Client: The target is bacterial acyl carrier protein: MMSLEQVFANALGIELATVNDALAYNSIPQWDSVAHMGLIAQLEDAYGMLLDTDDIIDMSSVGKAREILAKYDVVL

The starting nanobody, numbered sequentially, is: QVQLVESGGGLVQAGGSLRLSCAASESISSFVAIGWFRQAPGPEREFVATIDLLIDRTYYRNSVKGRFTISRDNAKNTVYLQMNNMKPEDTAVYYCAAGHDILEMFKGRPDYWGQGTQVTVSS

Modelled complex:
Amino acid sequence: MMSLEQVFANALGIELATVNDALAYNSIPQWDSVAHMGLIAQLEDAYGMLLDTDDIIDMSSVGKAREILAKYDVVL
Amino acid sequence: QVQLVESGGGLVQAGGSLRLSCAASESISSFVAIGWFRQAPGPEREFVATIDLLIDRTYYRNSVKGRFTISRDNAKNTVYLQMNNMKPEDTAVYYCAAGHDILEMFKGRPDYWGQGTQVTVSS
Repeated sequence: MMSLEQVFANALGIELATVNDALAYNSIPQWDSVAHMGLIAQLEDAYGMLLDTDDIIDMSSVGKAREILAKYDVVL
Repeated sequence: QVQLVESGGGLVQAGGSLRLSCAASESISSFVAIGWFRQAPGPEREFVATIDLLIDRTYYRNSVKGRFTISRDNAKNTVYLQMNNMKPEDTAVYYCAAGHDILEMFKGRPDYWGQGTQVTVSS
């Protein structure tokens, strides 16, 4: 199973070393609304689940993504 | 100036169906997202359904999943909301909405709103 950090790095086109729990939506130019929807699709594919719209909105950082995925019983 | 014009609202019995239409004054492909909100008596418009026009994926409020279907006809610059198995809680003014940022759309902040069409579901 791909790590959460690897999914983010791949989806956003950024270096793995720059991905940490503090990385946030719109804190870098690579994570904008268009990239966000691509990221959501890659997370859903990587972990075999579908995110509710509220969770899509609330996924404002890597740390928040970890909390949200736990709601769906995704073990990271 | 972008205009969105809804039609198809009316009175329906619980369990019934209605189809709403939203005609856009310009090509639908000029938006990133287009969809529907509703406002019952009460404080705020709530998200119902949207199409992400960049990846052609649909999103629904949980309470309408399996009952409502959003679709489009690009040739007619029109978006539809098929509402099946309707319930009294679906009673609301339904608004077509469109925008250039789908996350802002989900948050209820589209760039363009229609005038609304009343849908009433009798018990």

Consultant: All structures and changes in binding discussed here are computed, not measured.

Client: Round one makes L54P, Y59V and D101Q in the nanobody. In CDR2, Leu54 touches target Val34 and Tyr59 meets target Met37 and Ile56; in CDR3, Asp101 grazes target Tyr25 and Ser33.

Consultant: The predicted effect is negative, so the start remains the working design. On the target, Pro54 keeps Val34, Gln101 hydrogen-bonds to Tyr25, and Val59 shifts to Thr53. Proline may strain the loop, but no substitution is isolated.

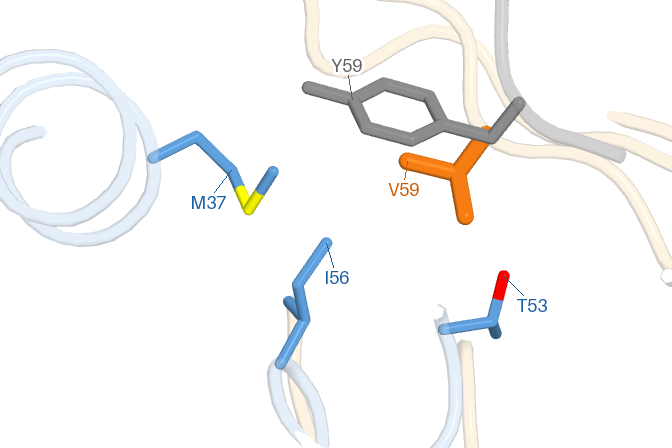
Y59V near target Met37, Thr53 and Ile56, with the old side chain gray, the new orange and the target's residues blue. These views use one predicted model apiece and draw its polar contacts as dashes; the text goes by what most predictions agree on, which may be fewer bonds.

Client: What about F106M? This CDR3 phenylalanine lies against target Met37, Thr53, Ile56 and Ile57.

Consultant: It ranks higher and is kept. Methionine retains all but Ile56, perhaps fitting more easily than a rigid ring. Hydrogen bonds appear from nanobody Tyr60's backbone to target Thr53, and from Asp101 to target Ser33.

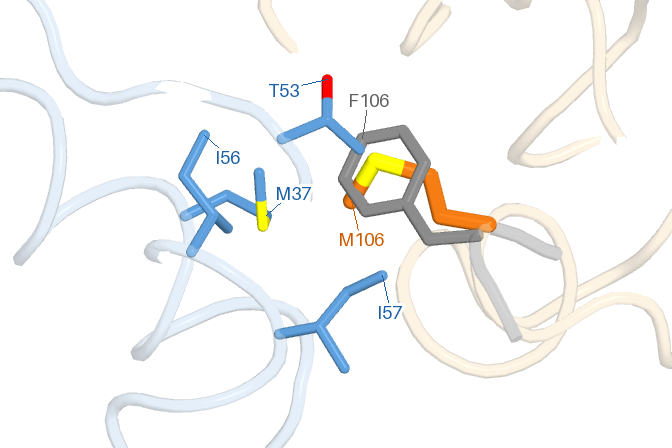
F106M beside target Met37, Thr53, Ile56 and Ile57.

Client: Next come R57Y, I102L and M106V. Arg57 forms a salt bridge with target Glu44, Ile102 touches target Met37, and Met106 has the contacts just described.

Consultant: These are expected to hurt. Tyr57 hydrogen-bonds to Glu44, Leu102 keeps Met37, and Val106 loses it. Framework Lys65 also loses its salt bridge to target Asp52, so reduced charge pairing may contribute.

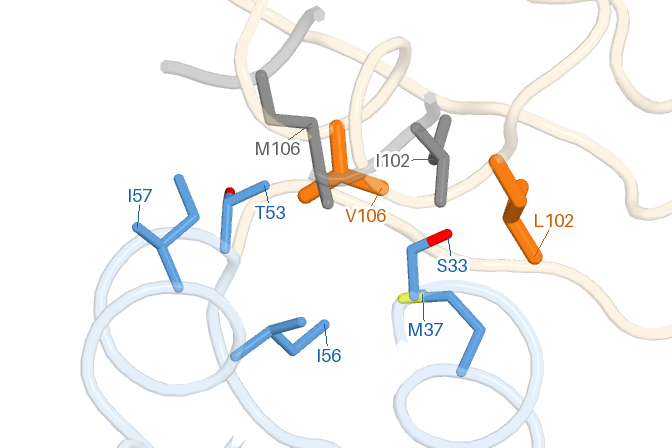
M106V and I102L near target Met37, Thr53 and Ile57.

Client: And D101Y with M106L? Asp101 bonds to target Ser33, while Met106 meets target Met37, Thr53 and Ile57.

Consultant: The pair is expected to enhance affinity and joins the working design. Tyr101 rests against target Val34, and Leu106 against Thr53 and Ile57. Better hydrophobic fit is plausible, though either could be responsible.

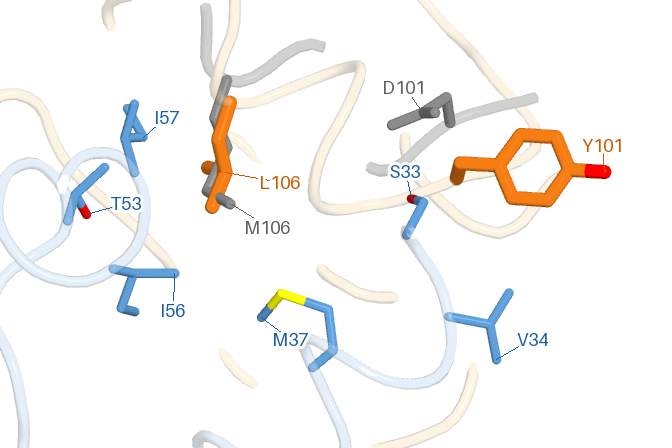
M106L and D101Y near target Ser33, Val34, Thr53 and Ile57.

Client: Round five tries Y59F, Y101F and L106T. On the target, Tyr59 touches Met37 and Ile56, Tyr101 touches Val34, and Leu106 touches Thr53 and Ile57.

Consultant: It ranks far lower. The model cannot place the nanobody reliably, so new contacts are unknown. Small, polar threonine may suit Ile57 poorly, but both tyrosines also lose their hydroxyls.

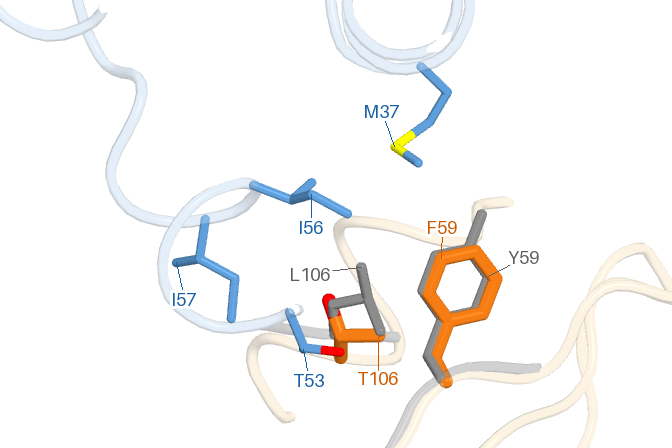
Y59F and L106T laid onto the earlier pose, near target Met37, Thr53, Ile56 and Ile57.

Client: What does I102V do, where isoleucine touches target Met37?

Consultant: The predicted effect is neutral, and isoleucine stays. Valine still reaches Met37, suggesting the extra carbon is dispensable.

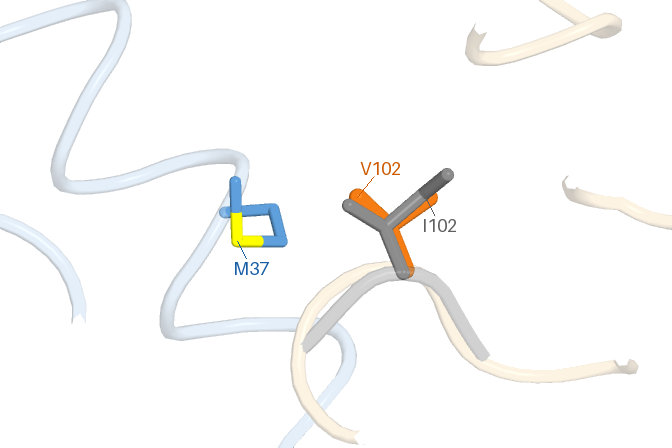
I102V beside target Met37.

Client: And E104Y? This CDR3 glutamate only skims target Tyr25 and Ser33.

Consultant: The ranking hardly moves, so glutamate remains. Tyrosine settles against Ser33, a contact that apparently adds little.

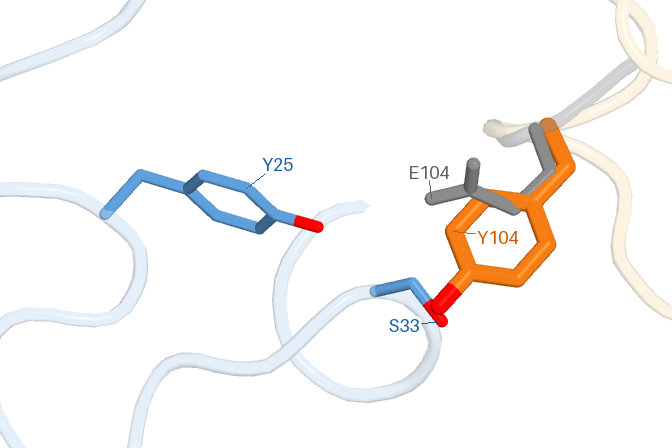
E104Y near target Tyr25 and Ser33.

Client: Round eight combines Y59L, Y101D and R109E. Tyr59 meets target Met37 and Ile56, Tyr101 meets target Val34, and Arg109 has no lasting contact.

Consultant: By the model, this is more likely to bind, and all three carry forward. Leu59 makes only faint contact, Asp101 regains its bond to target Ser33, and Glu109 stays unengaged. Nanobody Leu54 and Ile55 now reach Val34 and Met37 respectively. A smaller residue at 59 may let CDR2 settle, though the added negative charge could also matter.

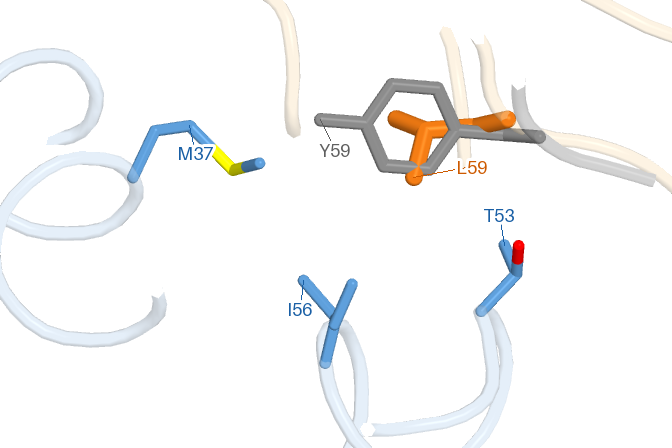
Y59L near target Met37, Thr53 and Ile56.

Client: What of D101L, I102L and L106I? On the target, Asp101 bonds to Ser33, Ile102 touches Ser33 and Met37, and Leu106 meets Thr53 and Ile57.

Consultant: Together they are expected to reduce affinity. Ile106 adds target Ile56, but Leu101 cannot make the hydrogen bond, Leu102 keeps only Met37, and the recent CDR2 contacts disappear. Those losses probably outweigh the gain.

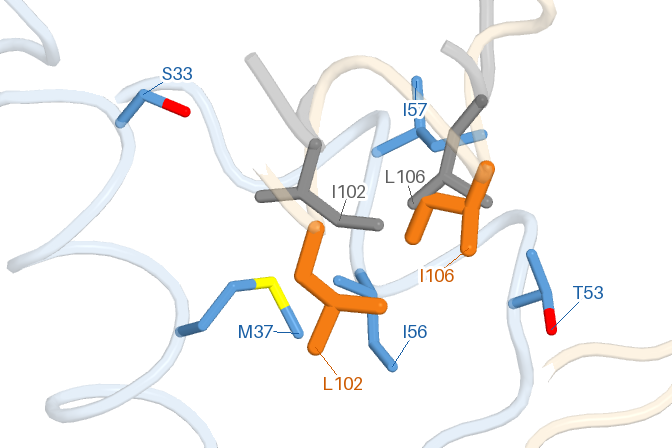
L106I and I102L near target Met37, Thr53, Ile56 and Ile57.

Client: Next are I55R and D101H, where Ile55 touches target Met37 and Asp101 bonds to target Ser33.

Consultant: The predicted effect is strongly negative. Arg55 still meets Met37, while His101 only brushes Ser33, which bonds to the CDR3 backbone instead. A charge beside methionine may be costly, but the contacts don't explain so large a drop.

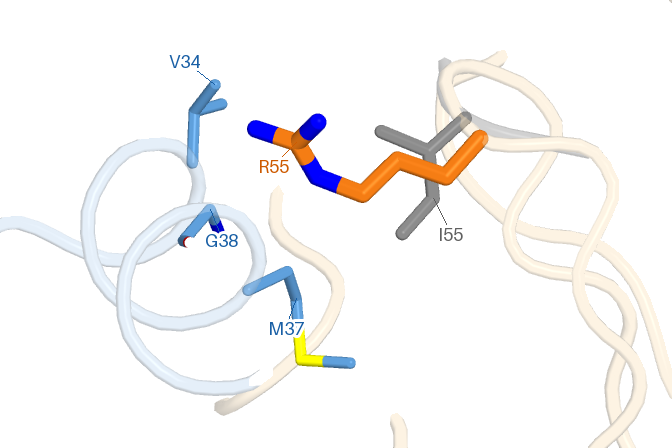
I55R near target Val34, Met37 and Gly38.

Client: How about L103H alone? Leu103 nestles against target Tyr25, Ser33 and His36.

Consultant: It ranks lower. Histidine keeps those neighbours and adds target Ile57, while nanobody Leu106 loses target Thr53. The site seems to prefer an aliphatic side chain to a polar ring.

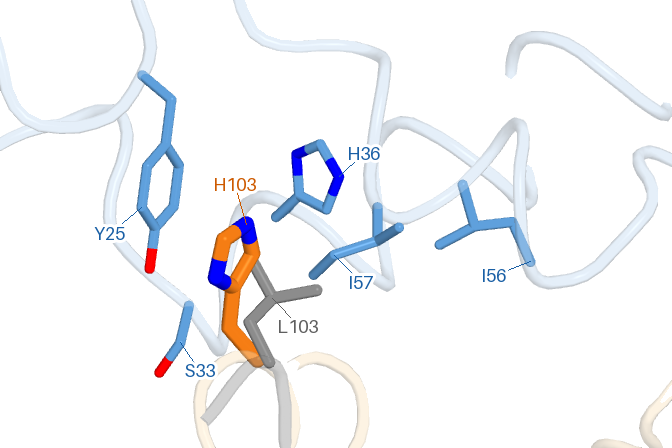
L103H among target Tyr25, Ser33, His36 and Ile57.

Client: And D101E with L103Y, replacing that same leucine and the aspartate bonded to target Ser33?

Consultant: The model finds binding less likely. Glu101 keeps the bond, and Tyr103 adds target Met37 and Ile57, hydrogen-bonding to the latter's backbone. However, nanobody Leu54, Ile55 and Leu106 lose contacts, so the bulkier residues may displace their neighbours.

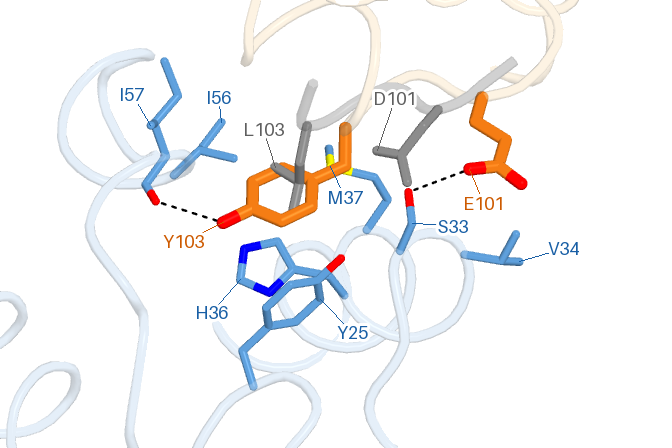
L103Y and D101E near target Tyr25, Ser33, His36 and Ile57.

Client: Round thirteen brings I55W, R57F and L106Q. On the target, Ile55 touches Met37, Arg57 pairs with Glu44, and Leu106 meets Thr53 and Ile57.

Consultant: This is expected to hurt badly, and no dependable binding arrangement emerges. Crowding at 55, lost charge at 57 or polarity at 106 could each contribute.

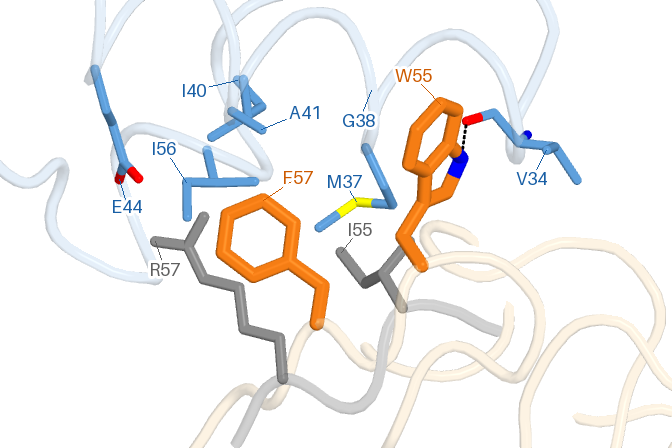
R57F and I55W near target Val34, Met37, Ile40 and Glu44.

Client: What about D52E and K107R? The nanobody's own Asp52 grazes target Met37, and Lys107 lies against target Ile57.

Consultant: Predicted affinity falls sharply. Glu52 engages Met37 and Arg107 keeps Ile57, but nanobody Asp101 and Leu103 lose target Ser33. Both charges are preserved, so the larger side chains may be shifting CDR3.

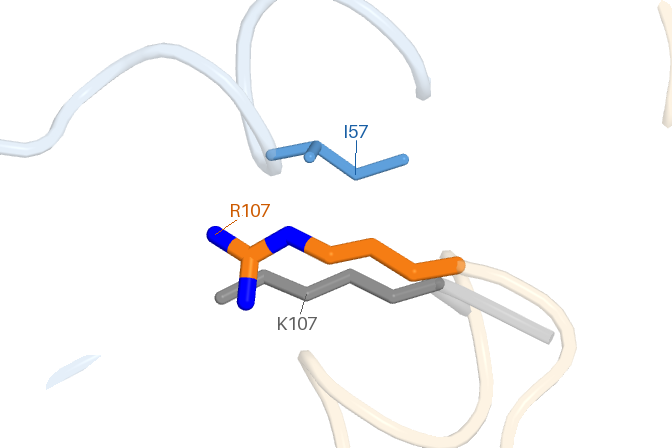
K107R beside target Ile57.

Client: And I55V with L103D? Ile55 touches target Met37; Leu103 meets target Tyr25, Ser33 and His36.

Consultant: This ranks far below the working design. Val55 keeps Met37, but Asp103 trades leucine's packing for a hydrogen bond to Tyr25, and nanobody Leu106 and Lys107 lose contacts. Burying a charge is a likely cost, though it is not isolated.

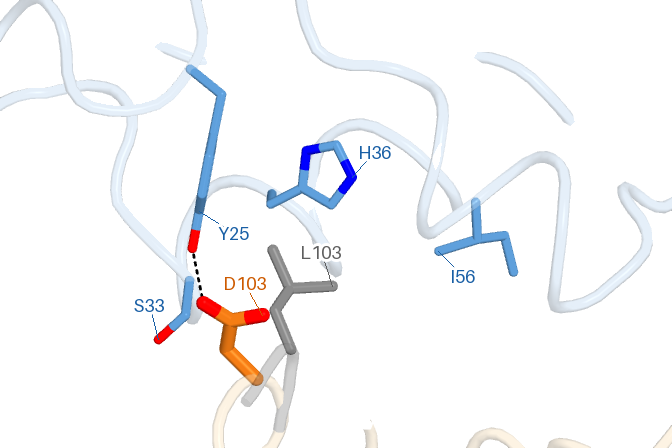
L103D near target Tyr25, Ser33 and His36.

Client: Round sixteen makes R57Q, L59N and D101V. On the target, Arg57 pairs with Glu44, Leu59 skims Met37, Thr53 and Ile56, and Asp101 bonds to Ser33.

Consultant: Binding is much less likely, by the model, and the nanobody's placement is uncertain. Removing both the salt bridge and the hydrogen bond is a plausible cause.

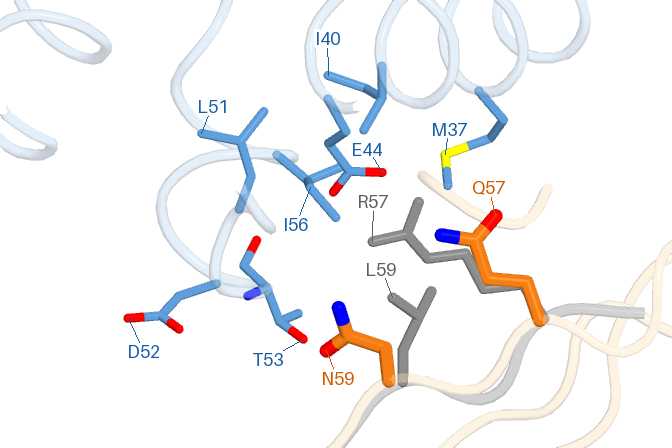
R57Q and L59N laid onto the earlier pose, near target Met37, Glu44, Thr53 and Ile56.

Client: Which design is best overall?

Consultant: The one from round eight, which ranks far above the start and has a confidently predicted interface. Its net substitutions are Y59L, F106L and R109E: QVQLVESGGGLVQAGGSLRLSCAASESISSFVAIGWFRQAPGPEREFVATIDLLIDRTLYRNSVKGRFTISRDNAKNTVYLQMNNMKPEDTAVYYCAAGHDILEMLKGEPDYWGQGTQVTVSS

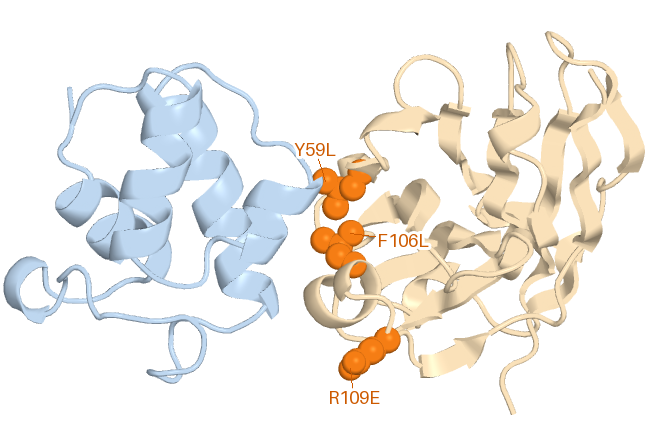
The final complex, with the target pale blue, the nanobody pale orange and side chains that differ from the start as orange spheres.

Client: So what does this target want from a binder?

Consultant: The predictions favor medium-sized aliphatic side chains: Leu54 against target Val34, Ile55 and Ile102 against target Met37, Leu103 among target Tyr25, Ser33 and His36, and Leu106 against target Thr53 and Ile57, with Lys107 alongside. Valine also serves at 102.

They also favor keeping the surrounding polar links: Arg57 to target Glu44, Lys65 to target Asp52, Tyr60's backbone to target Thr53, and Asp101 to target Ser33, although tyrosine at 101 appears in an improved design too.

They disfavor rings or charge at nanobody position 103. Polar residues at 106, bulk at 55, enlarging 52 and 107, and replacing Arg57 also look unfavorable, but that evidence comes only from combined substitutions. Extra contacts alone do not ensure a higher rank, especially when existing ones are lost.